Editing an antibody Fv against a plasmid stabilization protein

The target was a plasmid stabilization system protein from unclassified Candidatus Omnitrophota.

Target sequence: MNILFTKAFDAEFEALSRPLQEKSRKTLDTFLRCYESRRFPKGLRIHKCGPFLSLSVTMQYRIFVLPVEGGLSFVFIGSHNDADRYLKK

Starting Fv, with VH and VL each numbered sequentially: VH: QVQLLQSGAELVRPGASVTLSCKASGYTLTKHGIHWVKQTPVRGLDWIGAFDAEDGVTASNQKVKGRAILTADKSSSTAYMELRSLTSEDSAVYYCTRYGKGIGMDVWGTGTTVTVSS VL: DVLMTQTPLSLPVSLGGQASISCRSSQSLRIFKTTPRFEWYLQKPGQSPKLLIYKASNRASGVPDRFSGSGSGTDFTLKISRVETEDLGVYYCFQYVHGTDTFGGGTKLEIK

Folding the sequences together gives this model.
């Protein structure tokens, strides 16, 4: 399975505080470990948002994942306000 | 001018706790993470952990997990580290530092000396 | 944990000379296909540490261009041309790739 990270995602991730980077990394690791089985732990909140899966990192921070043929593309990480703006594009 | 002002020296007994303070001025505390770093002559610099005052998220060194409690008070622009169950190995200089997003630990406090003696 | 091995432990140098400090990590310091999660710090005698280099090669604000950092995988180097008395102190490398962030053991730059 191909895992891709867009340049925008990488830049947004690097702009996070170190604790948010670590929590985001753990969220990504859990999601990727569980994705093939589709059996996610209760603490990992996932929502469908249009074409994206939205992962909650905190009450304020979201990751958008775009399922694509042969893999997953990580396209956004940011606050819920930035996520709302992203979805309106 | 951006500054981190740390509390004064502490002399404590083994088994006790200490709370160190770090007052931020010249910037908004919630805009950057606060890191804590331990220094001894033998080990040099050791990263303890980091706290994001906006979201309340902590990352910490496994060696001190459960003993180091990182917090902040937004109204006073002050970050805190409580270190519990002190031993002589905790005798050190402790720095707070600001992590400039996308840069690194770009502003450092002056350090607080903690001495643990029986 | 990522281990950071810093060499040499002590580096005597002549004023105006050149210094080279090495830091090796036990694993790659890249999470994605981004810049290395690697920094250099200097602690001058009696002072708090200061950021010198971030993302392996970018000089922090106010750092002279005689300081240069390089490296991309597990091997990183800090070079100092025309060493001045202001450069004396202990240099630390630092990684934050994932897990627990760690410093190297330090390199004391001193005059011969």
């Amino acid at each position: 399975m191909n895992i891709l990270f867009t340049k925008a995602f990488d830049a947004e991730f690097e702009a996070l505080s170190r604790p948010l980077q670590e929590k985001s990394r753990k969220t990504l690791d859990t999601f990727l470990r569980c994705y093939e089985s589709r059996r996610f732990p209760k603490g990992l909140r996932i929502h469908k948002c249009g074409p994206f899966l939205s992962l909650s990192v905190t009450m304020q921070y979201r990751i958008f994942v775009l399922p694509v043929e042969g893999g997953l593309s990580f396209v956004f990480i940011g606050s819920h306000n930035d996520a709302d703006r992203y979805l309106k594009k | 001018q951006v500054q981190l002002l740390q509390s004064g020296a502490e002399l404590v007994r083994p088994g006790a706790s200490v709370t160190l303070s770090c007052k931020a001025s010249g910037y908004t505390l919630t805009k950057h993470g606060i890191h804590w770093v331990k220094q001894t002559p033998v080990r040099g610099l050791d990263w303890i952990g980091a706290f994001d005052a906006e979201d309340g998220v902590t990352a910490s060194n496994q060696k001190v997990k459960g003993r180091a409690i990182l917090t902040a008070d937004k109204s006073s622009s002050t970050a805190y580290m409580e270190l519990r169950s002190l031993t002589s190995e905790d005798s050190a200089v402790y720095y707070c530092t600001r992590y400039g997003k996308g840069i690194g630990m770009d502003v450092w406090g002056t350090g607080t000396t903690v001495t643990v003696s029986s | 944990d990522v281990l950071m091995t810093q060499t040499p432990l002590s580096l005597p140098v002549s004023l105006g000379g050149q210094a080279s400090i090495s830091c090796r990590s036990s694993q790659s310091l890249r999470i994605f296909k981004t810049t290395p999660r690697f920094e250099w710090y200097l602690q001058k005698p009696g002072q708090s540490p200061k950021l010198l280099i971030y993302k392996a090669s970018n000089r922090a604000s106010g750092v002279p261009d005689r300081f240069s950092g390089s490296g991309s995988g597990t091997d990183f180097t800090l070079k100092i041309s025309r060493v001045e008395t202001e450069d004396l102190g202990v240099y630390y490398c630092f990684q934050y790739v994932h897990g627990t962030d760690t410093f190297g053991g330090g390199t004391k730059l001193e005059i011969k």

Nothing here was measured: every structure and every effect on binding is a computed prediction.

The first variant carried VL F32L. In the starting design, which served as the initial reference, VL Phe32 in CDR-L1 lay against the target's Phe5, Phe9, Asp10, Phe13 and Leu28. Taken on its own, the edit was predicted to disfavor binding. The variant could not be placed reliably on the target, so its contacts are unknown. Leucine is also hydrophobic, but it may be too small to cover this largely aromatic patch.

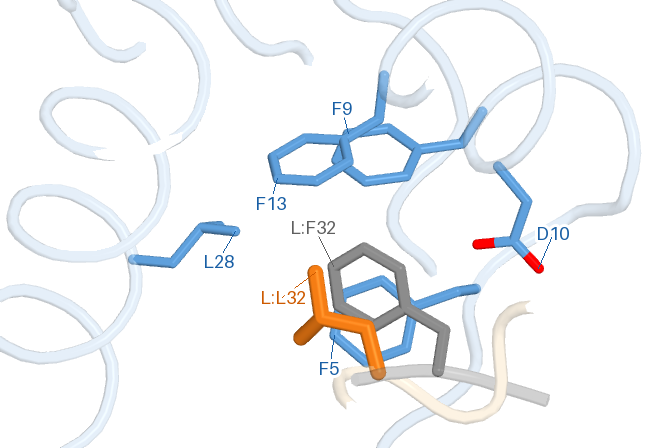
VL F32L beside target Phe5, Phe9, Phe13 and Leu28, with the old side chain gray, the new one orange and target residues blue. These views use one predicted model apiece and draw its polar contacts as dashes; some don't hold up in repeat predictions, and the text doesn't count them.

Next came VL G99Y in CDR-L3, where the glycine's backbone formed a hydrogen bond with target Glu22. The result was modelled as a looser binder than the reference. No dependable pose emerged, but a bulky side chain plausibly kept the loop from approaching the target helix as closely as glycine did.

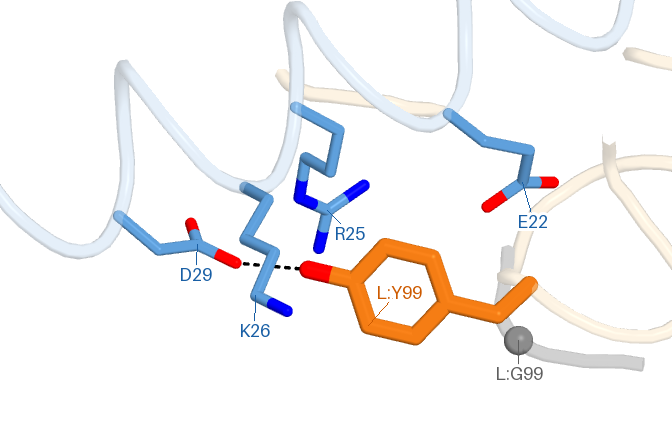
VL G99Y with target Glu22, Arg25, Lys26 and Asp29.

VL H98Y changed the neighboring histidine, which only grazed the target's Arg18, Glu22 and Arg25. Predicted binding after the edit was weaker. The placement was again too uncertain to read contacts from, though the larger, rigid tyrosine may have been hard to accommodate.

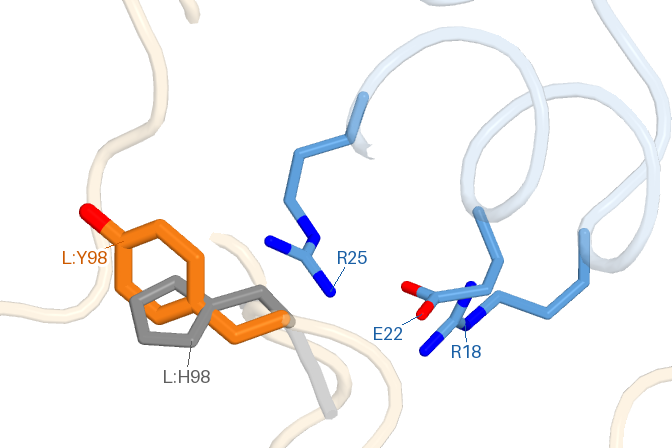
VL H98Y with target Arg18, Glu22 and Arg25.

VH Y99E replaced a CDR-H3 tyrosine that had no consistent contact with the target. This variant's affinity was estimated to be far higher than that of the starting design, and it became the reference.

VH Glu99 settled against target Ser17 and Arg18 and hydrogen-bonded to the Arg18 backbone. That arginine also gained a hydrogen bond from the VH Ile103 backbone and a salt bridge with VL Glu39, while VH Asp55 bonded to target Thr58. Some packing was lost, including VH Lys101 on target Ala15 and VL Asp101 on Arg18. Target Arg18 begins a helix, where exposed backbone NH groups suit a carboxylate, so the glutamate probably helped anchor the binder there.

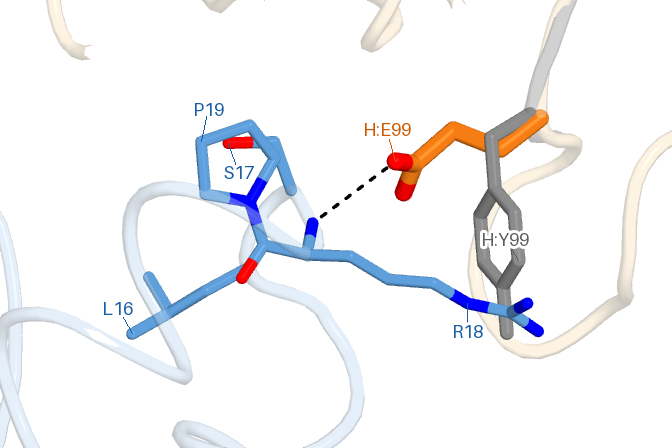
VH Y99E with target Leu16, Ser17, Arg18 and Pro19.

VH D55Y and VL K33M were tried together. VH Asp55 in CDR-H2 bonded to target Thr58 and touched Tyr61, while VL Lys33 in CDR-L1 brushed target Asp10. Computed affinity following the pair was maintained, and neither edit was kept. The tyrosine lay against the target's Leu20, Gln60 and Tyr61, and the methionine against its Asp10, Phe13 and Glu14. The added packing may merely have offset the lost hydrogen bond.

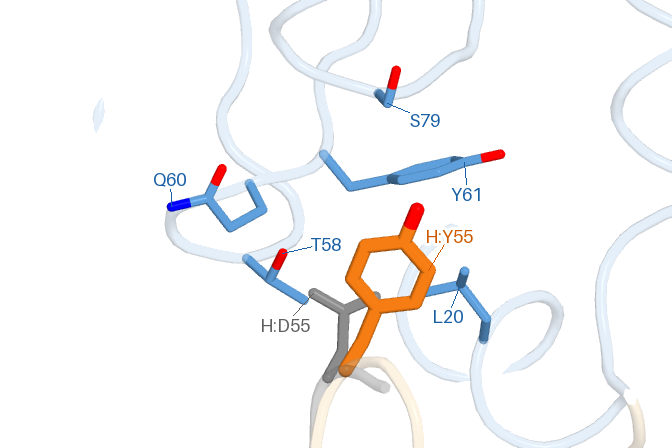
VH D55Y with target Leu20, Thr58, Gln60 and Tyr61.

VH D52L altered a CDR-H2 aspartate that hydrogen-bonded to target Ser17 and rested on Ser17 and Pro19. By itself, the edit appeared to disfavor binding in the prediction. Leucine still touched those residues and reached target Leu20, but the hydrogen bond was gone and VH Ala59 left Pro19. New CDR-L1 contacts with target Asp10 and Glu14 did not compensate, suggesting that Ser17 is better served by a polar partner.

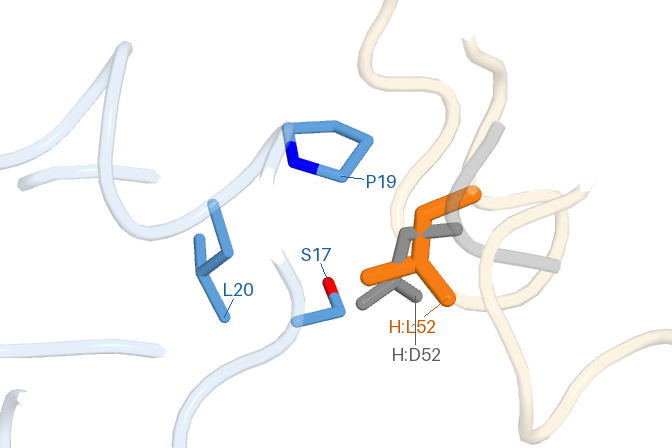
VH D52L with target Ser17, Pro19 and Leu20.

The next variant combined VL F32G and VL G99P. The phenylalanine covered the target's Phe5, Phe9, Phe13 and Leu28, and the glycine backbone bonded to its Glu22. The resulting Fv was predicted to be a far looser binder than the reference. Neither new residue held a lasting contact, and other links to target Phe13, Arg18 and Gln21 disappeared. Glycine has no side chain to bury, and proline restricts the backbone and lacks an NH, so either edit could have done the damage.

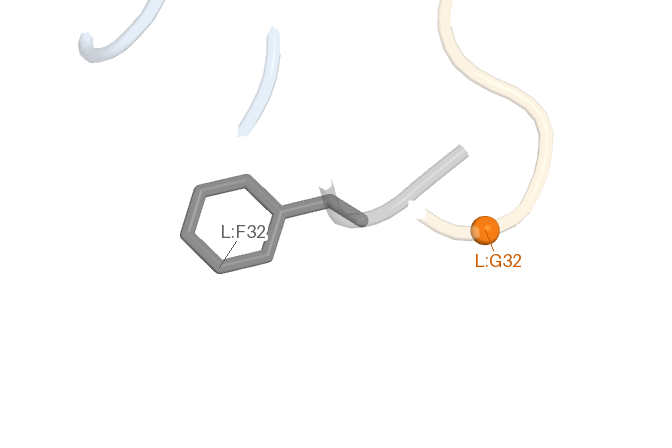
VL F32G, with the earlier binder laid onto the variant's pose.

VH V57I enlarged a CDR-H2 valine that sat against target Pro19 and Lys23. Modelled binding afterward was about the same, so valine stayed. Isoleucine touched the same residues, and elsewhere VL Ile31 reached target Arg25. The extra carbon apparently found little more to bury.

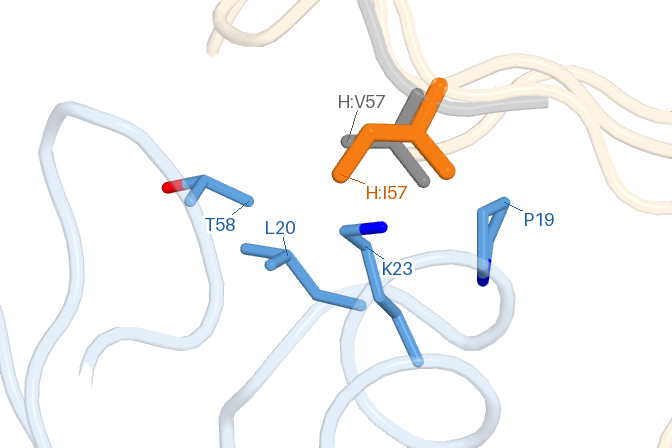
VH V57I with target Pro19, Leu20, Lys23 and Thr58.

VH G33A came paired with VL I31L. VH Gly33 in CDR-H1 scarcely reached target Ser17, and VL Ile31 in CDR-L1 leaned on target Phe13. The variant's affinity was estimated to be higher than that of the reference, and both edits were carried forward into a new reference.

VH Ala33 now met target Pro19, and VL Leu31 spanned target Phe13 and Arg25. VH Val57 added target Leu20 and the VL Thr35 backbone bonded to target Glu14, although VH Asp55 lost its bond to Thr58. Both edits plausibly made the nonpolar fit snugger, but their contributions cannot be separated.

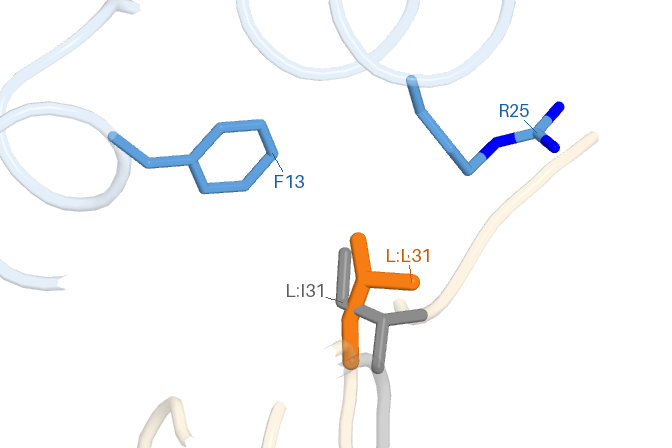
VL I31L with target Phe13 and Arg25.

VL R37V and VL H98G followed. VL Arg37 in CDR-L1 hydrogen-bonded to target Gln21, and VL His98 by now rested on target Arg25. Relative to the reference, predicted affinity decreased. Valine touched target Arg18 but could not bond to Gln21, and glycine only skimmed target Glu22 and Arg25. VL Tyr96 gained a bond to the Arg18 backbone, but packing on the target's Phe13, Glu14 and Leu20 thinned. Either shortened side chain may have removed useful support.

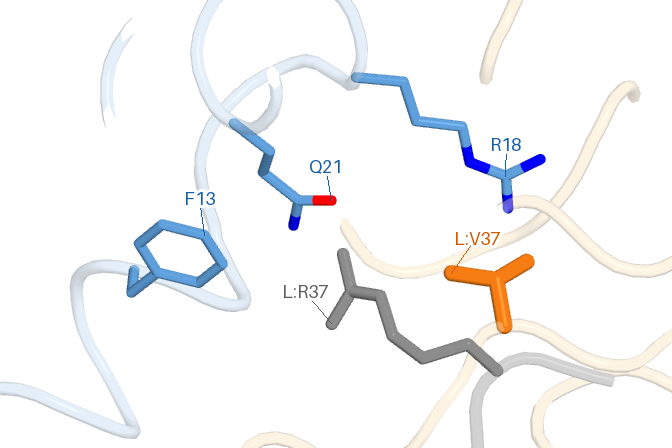
VL R37V with target Phe13, Arg18 and Gln21.

Another variant joined VH K101R with VL L31Q. The CDR-H3 lysine had no stable target contact, whereas the leucine lay on target Phe13 and Arg25. Taken together, the edits were predicted to disfavor binding. VH Arg101 found no partner, and VL Gln31 left Phe13 and hardly reached Arg25. Putting a polar amide at a hydrophobic contact seems the likelier cause, though it was not tested alone.

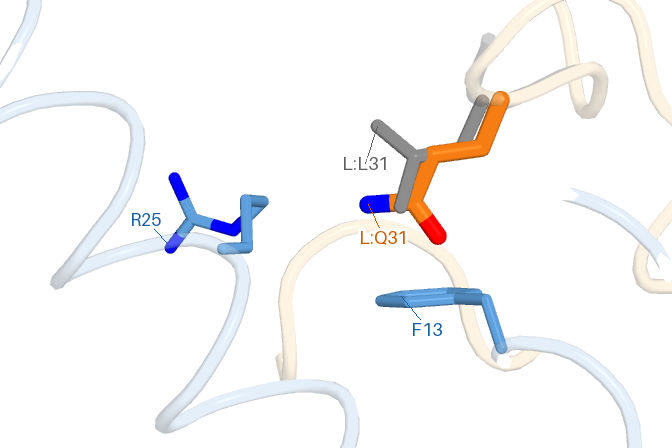
VL L31Q with target Phe13 and Arg25.

VL R37V was then evaluated singly, again replacing the arginine that bonded to target Gln21. It gave a looser predicted binder than the reference. This time valine made no persistent contact, and the VH Ile103 bond to target Arg18 was lost, along with packing on target Leu20 and Arg25. The edit was therefore costly without VL H98G, probably because reaching Gln21 takes a long polar side chain.

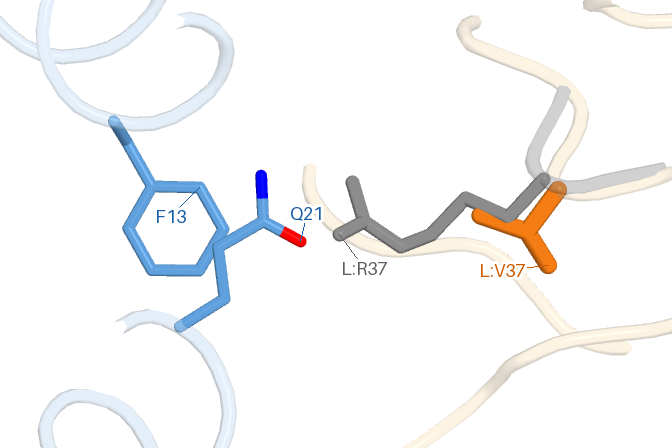
VL R37V with target Phe13 and Gln21.

VL K33L replaced a lysine in only glancing contact with target Phe5 and Asp10. Computed binding after the edit was essentially unchanged, and the reference stood. Leucine settled on Asp10, while the VL Thr35 backbone lost its bond to target Glu14. As with the earlier methionine, extra packing here seemed to count for little.

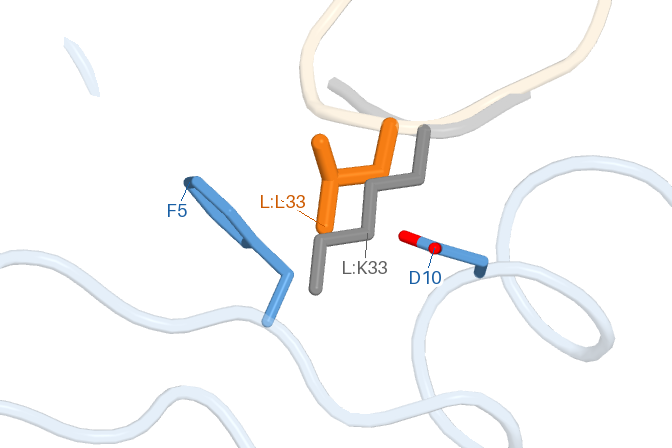
VL K33L with target Phe5 and Asp10.

VL H98L exchanged the histidine resting on target Arg25. The variant's affinity was estimated to be close to that of the reference, and the edit was not kept. Leucine touched the target's Phe13, Gln21, Glu22 and Arg25, but VL Leu31 lost Arg25 and the VL Thr35 backbone released target Glu14. The gains and losses may have cancelled.

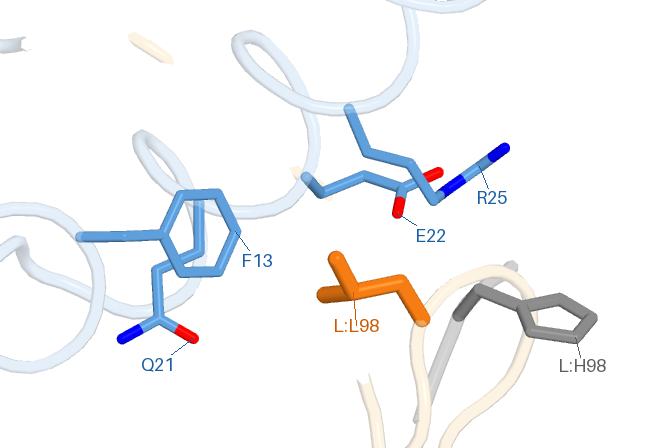
VL H98L with target Phe13, Gln21, Glu22 and Arg25.

VH E99V and VH I103F both fell in CDR-H3. The glutamate lay against target Ser17 and Arg18 and bonded to the Arg18 backbone, while the isoleucine's own backbone bonded to the same arginine. Predicted affinity following these edits decreased sharply. No trustworthy pose was found. Valine cannot reproduce the glutamate's hydrogen bond, which is a plausible cause, but phenylalanine may also have crowded the loop.

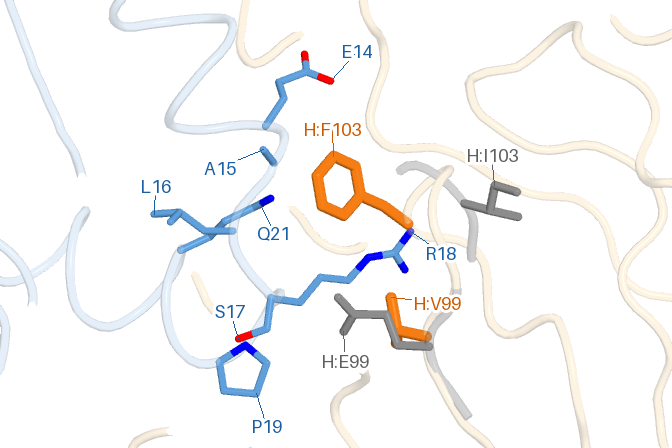
VH E99V and VH I103F, laid onto the earlier design's pose, with target Glu14 through Pro19 and Gln21.

VH H35D was combined with VL T34I. VH His35 in CDR-H1 pressed against target Arg18, and VL Thr34 in CDR-L1 against target Glu14. As a pair, the edits appeared to disfavor modelled binding. Isoleucine spread over the target's Asp10, Phe13 and Glu14, but aspartate made no steady contact despite its charge complementing Arg18. VH Ile103 also lost its bond to Arg18, and VH Glu99 came off target Ser17. This suggests a disturbed arginine site, although neither edit was isolated.

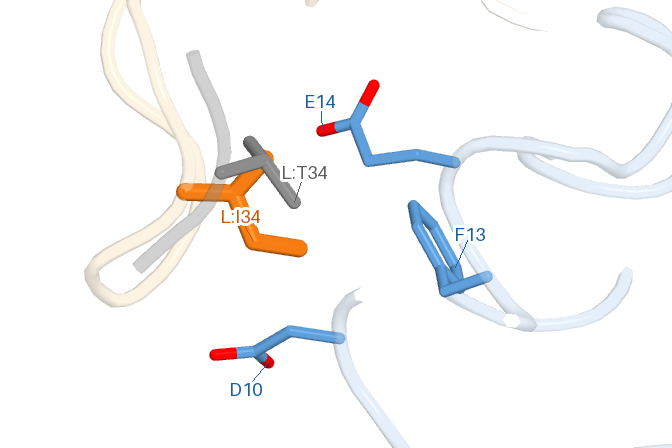
VL T34I with target Asp10, Phe13 and Glu14.

VH E99L changed only the glutamate that touched target Ser17 and held the Arg18 backbone. Binding after this edit was predicted to be much weaker. Leucine still touched Arg18, but without the hydrogen bond. VH Ala33 and VH Asp52 came off target Pro19, VH Asp55 replaced VH Asp52 in bonding to Ser17, and VH Gly102 made a backbone bond with target Glu14. Since tyrosine and the valine-containing variant also fared poorly, the carboxylate probably mattered more than bulk.

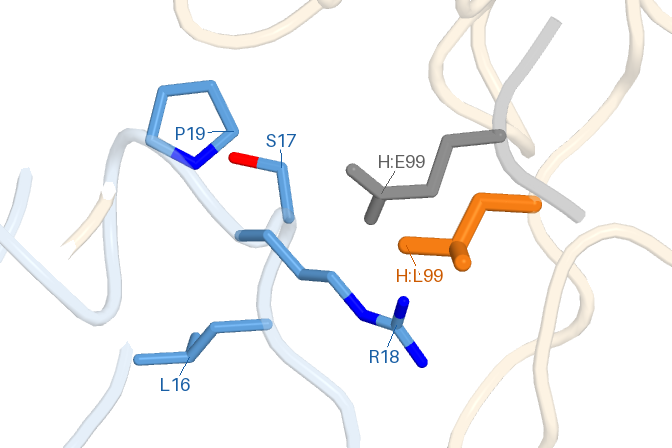
VH E99L with target Leu16, Ser17, Arg18 and Pro19.

VH D55A was tried with VH K101R. The aspartate touched target Tyr61, and the lysine had no regular partner. The variant's estimated affinity was close to that of the reference, which was retained. Alanine met target Leu20 and Tyr61, arginine again stayed unengaged, and VL His98 slipped off target Arg25. Both edited positions seemed tolerant, which also points toward VL L31Q as the trouble in the earlier pairing with VH K101R.

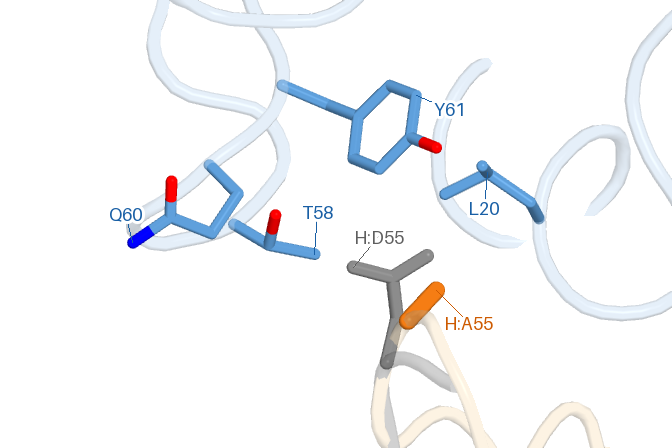
VH D55A with target Leu20, Thr58, Gln60 and Tyr61.

The best design overall carried VH Y99E, VH G33A and VL I31L. It was predicted to bind far better than the starting Fv, with a confidently modelled interface.

Final sequence: VH: QVQLLQSGAELVRPGASVTLSCKASGYTLTKHAIHWVKQTPVRGLDWIGAFDAEDGVTASNQKVKGRAILTADKSSSTAYMELRSLTSEDSAVYYCTREGKGIGMDVWGTGTTVTVSS VL: DVLMTQTPLSLPVSLGGQASISCRSSQSLRLFKTTPRFEWYLQKPGQSPKLLIYKASNRASGVPDRFSGSGSGTDFTLKISRVETEDLGVYYCFQYVHGTDTFGGGTKLEIK

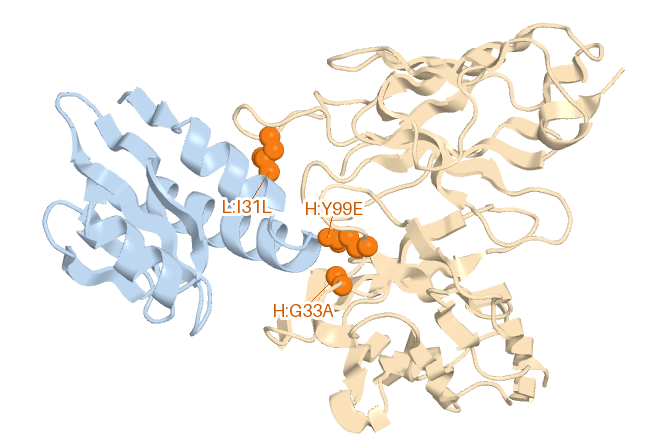
The whole final complex, with the target pale blue, the binder pale orange and side chains that differ from the start as orange spheres.

The predictions favor a binder built around the target's Ser17, Arg18 and Pro19. The clearest preference is for glutamate at VH 99, bonding to the Arg18 backbone, with VH His35, the VH Ile103 backbone, VL Glu39 and VL Tyr96 completing the site. VH Asp52 gives Ser17 a polar partner, and small nonpolar residues such as VH Ala33 and VH Val57 fit around Pro19.

On VL, they favor an aromatic ring at position 32 for the target's Phe5, Phe9, Phe13 and Leu28, and a hydrophobic residue at 31 for its Phe13 and Arg25. They also favor arginine at VL 37 to reach target Gln21, and glycine at VL 99 beside target Glu22.

They argue against hydrophobic replacements at VH 99, VH 52 and VL 37, a smaller residue at VL 32, and tyrosine at VL 98 or VL 99. The edits tried at VH 55, VH 57 and VL 33 were tolerated but brought no predicted gain, even where they added packing.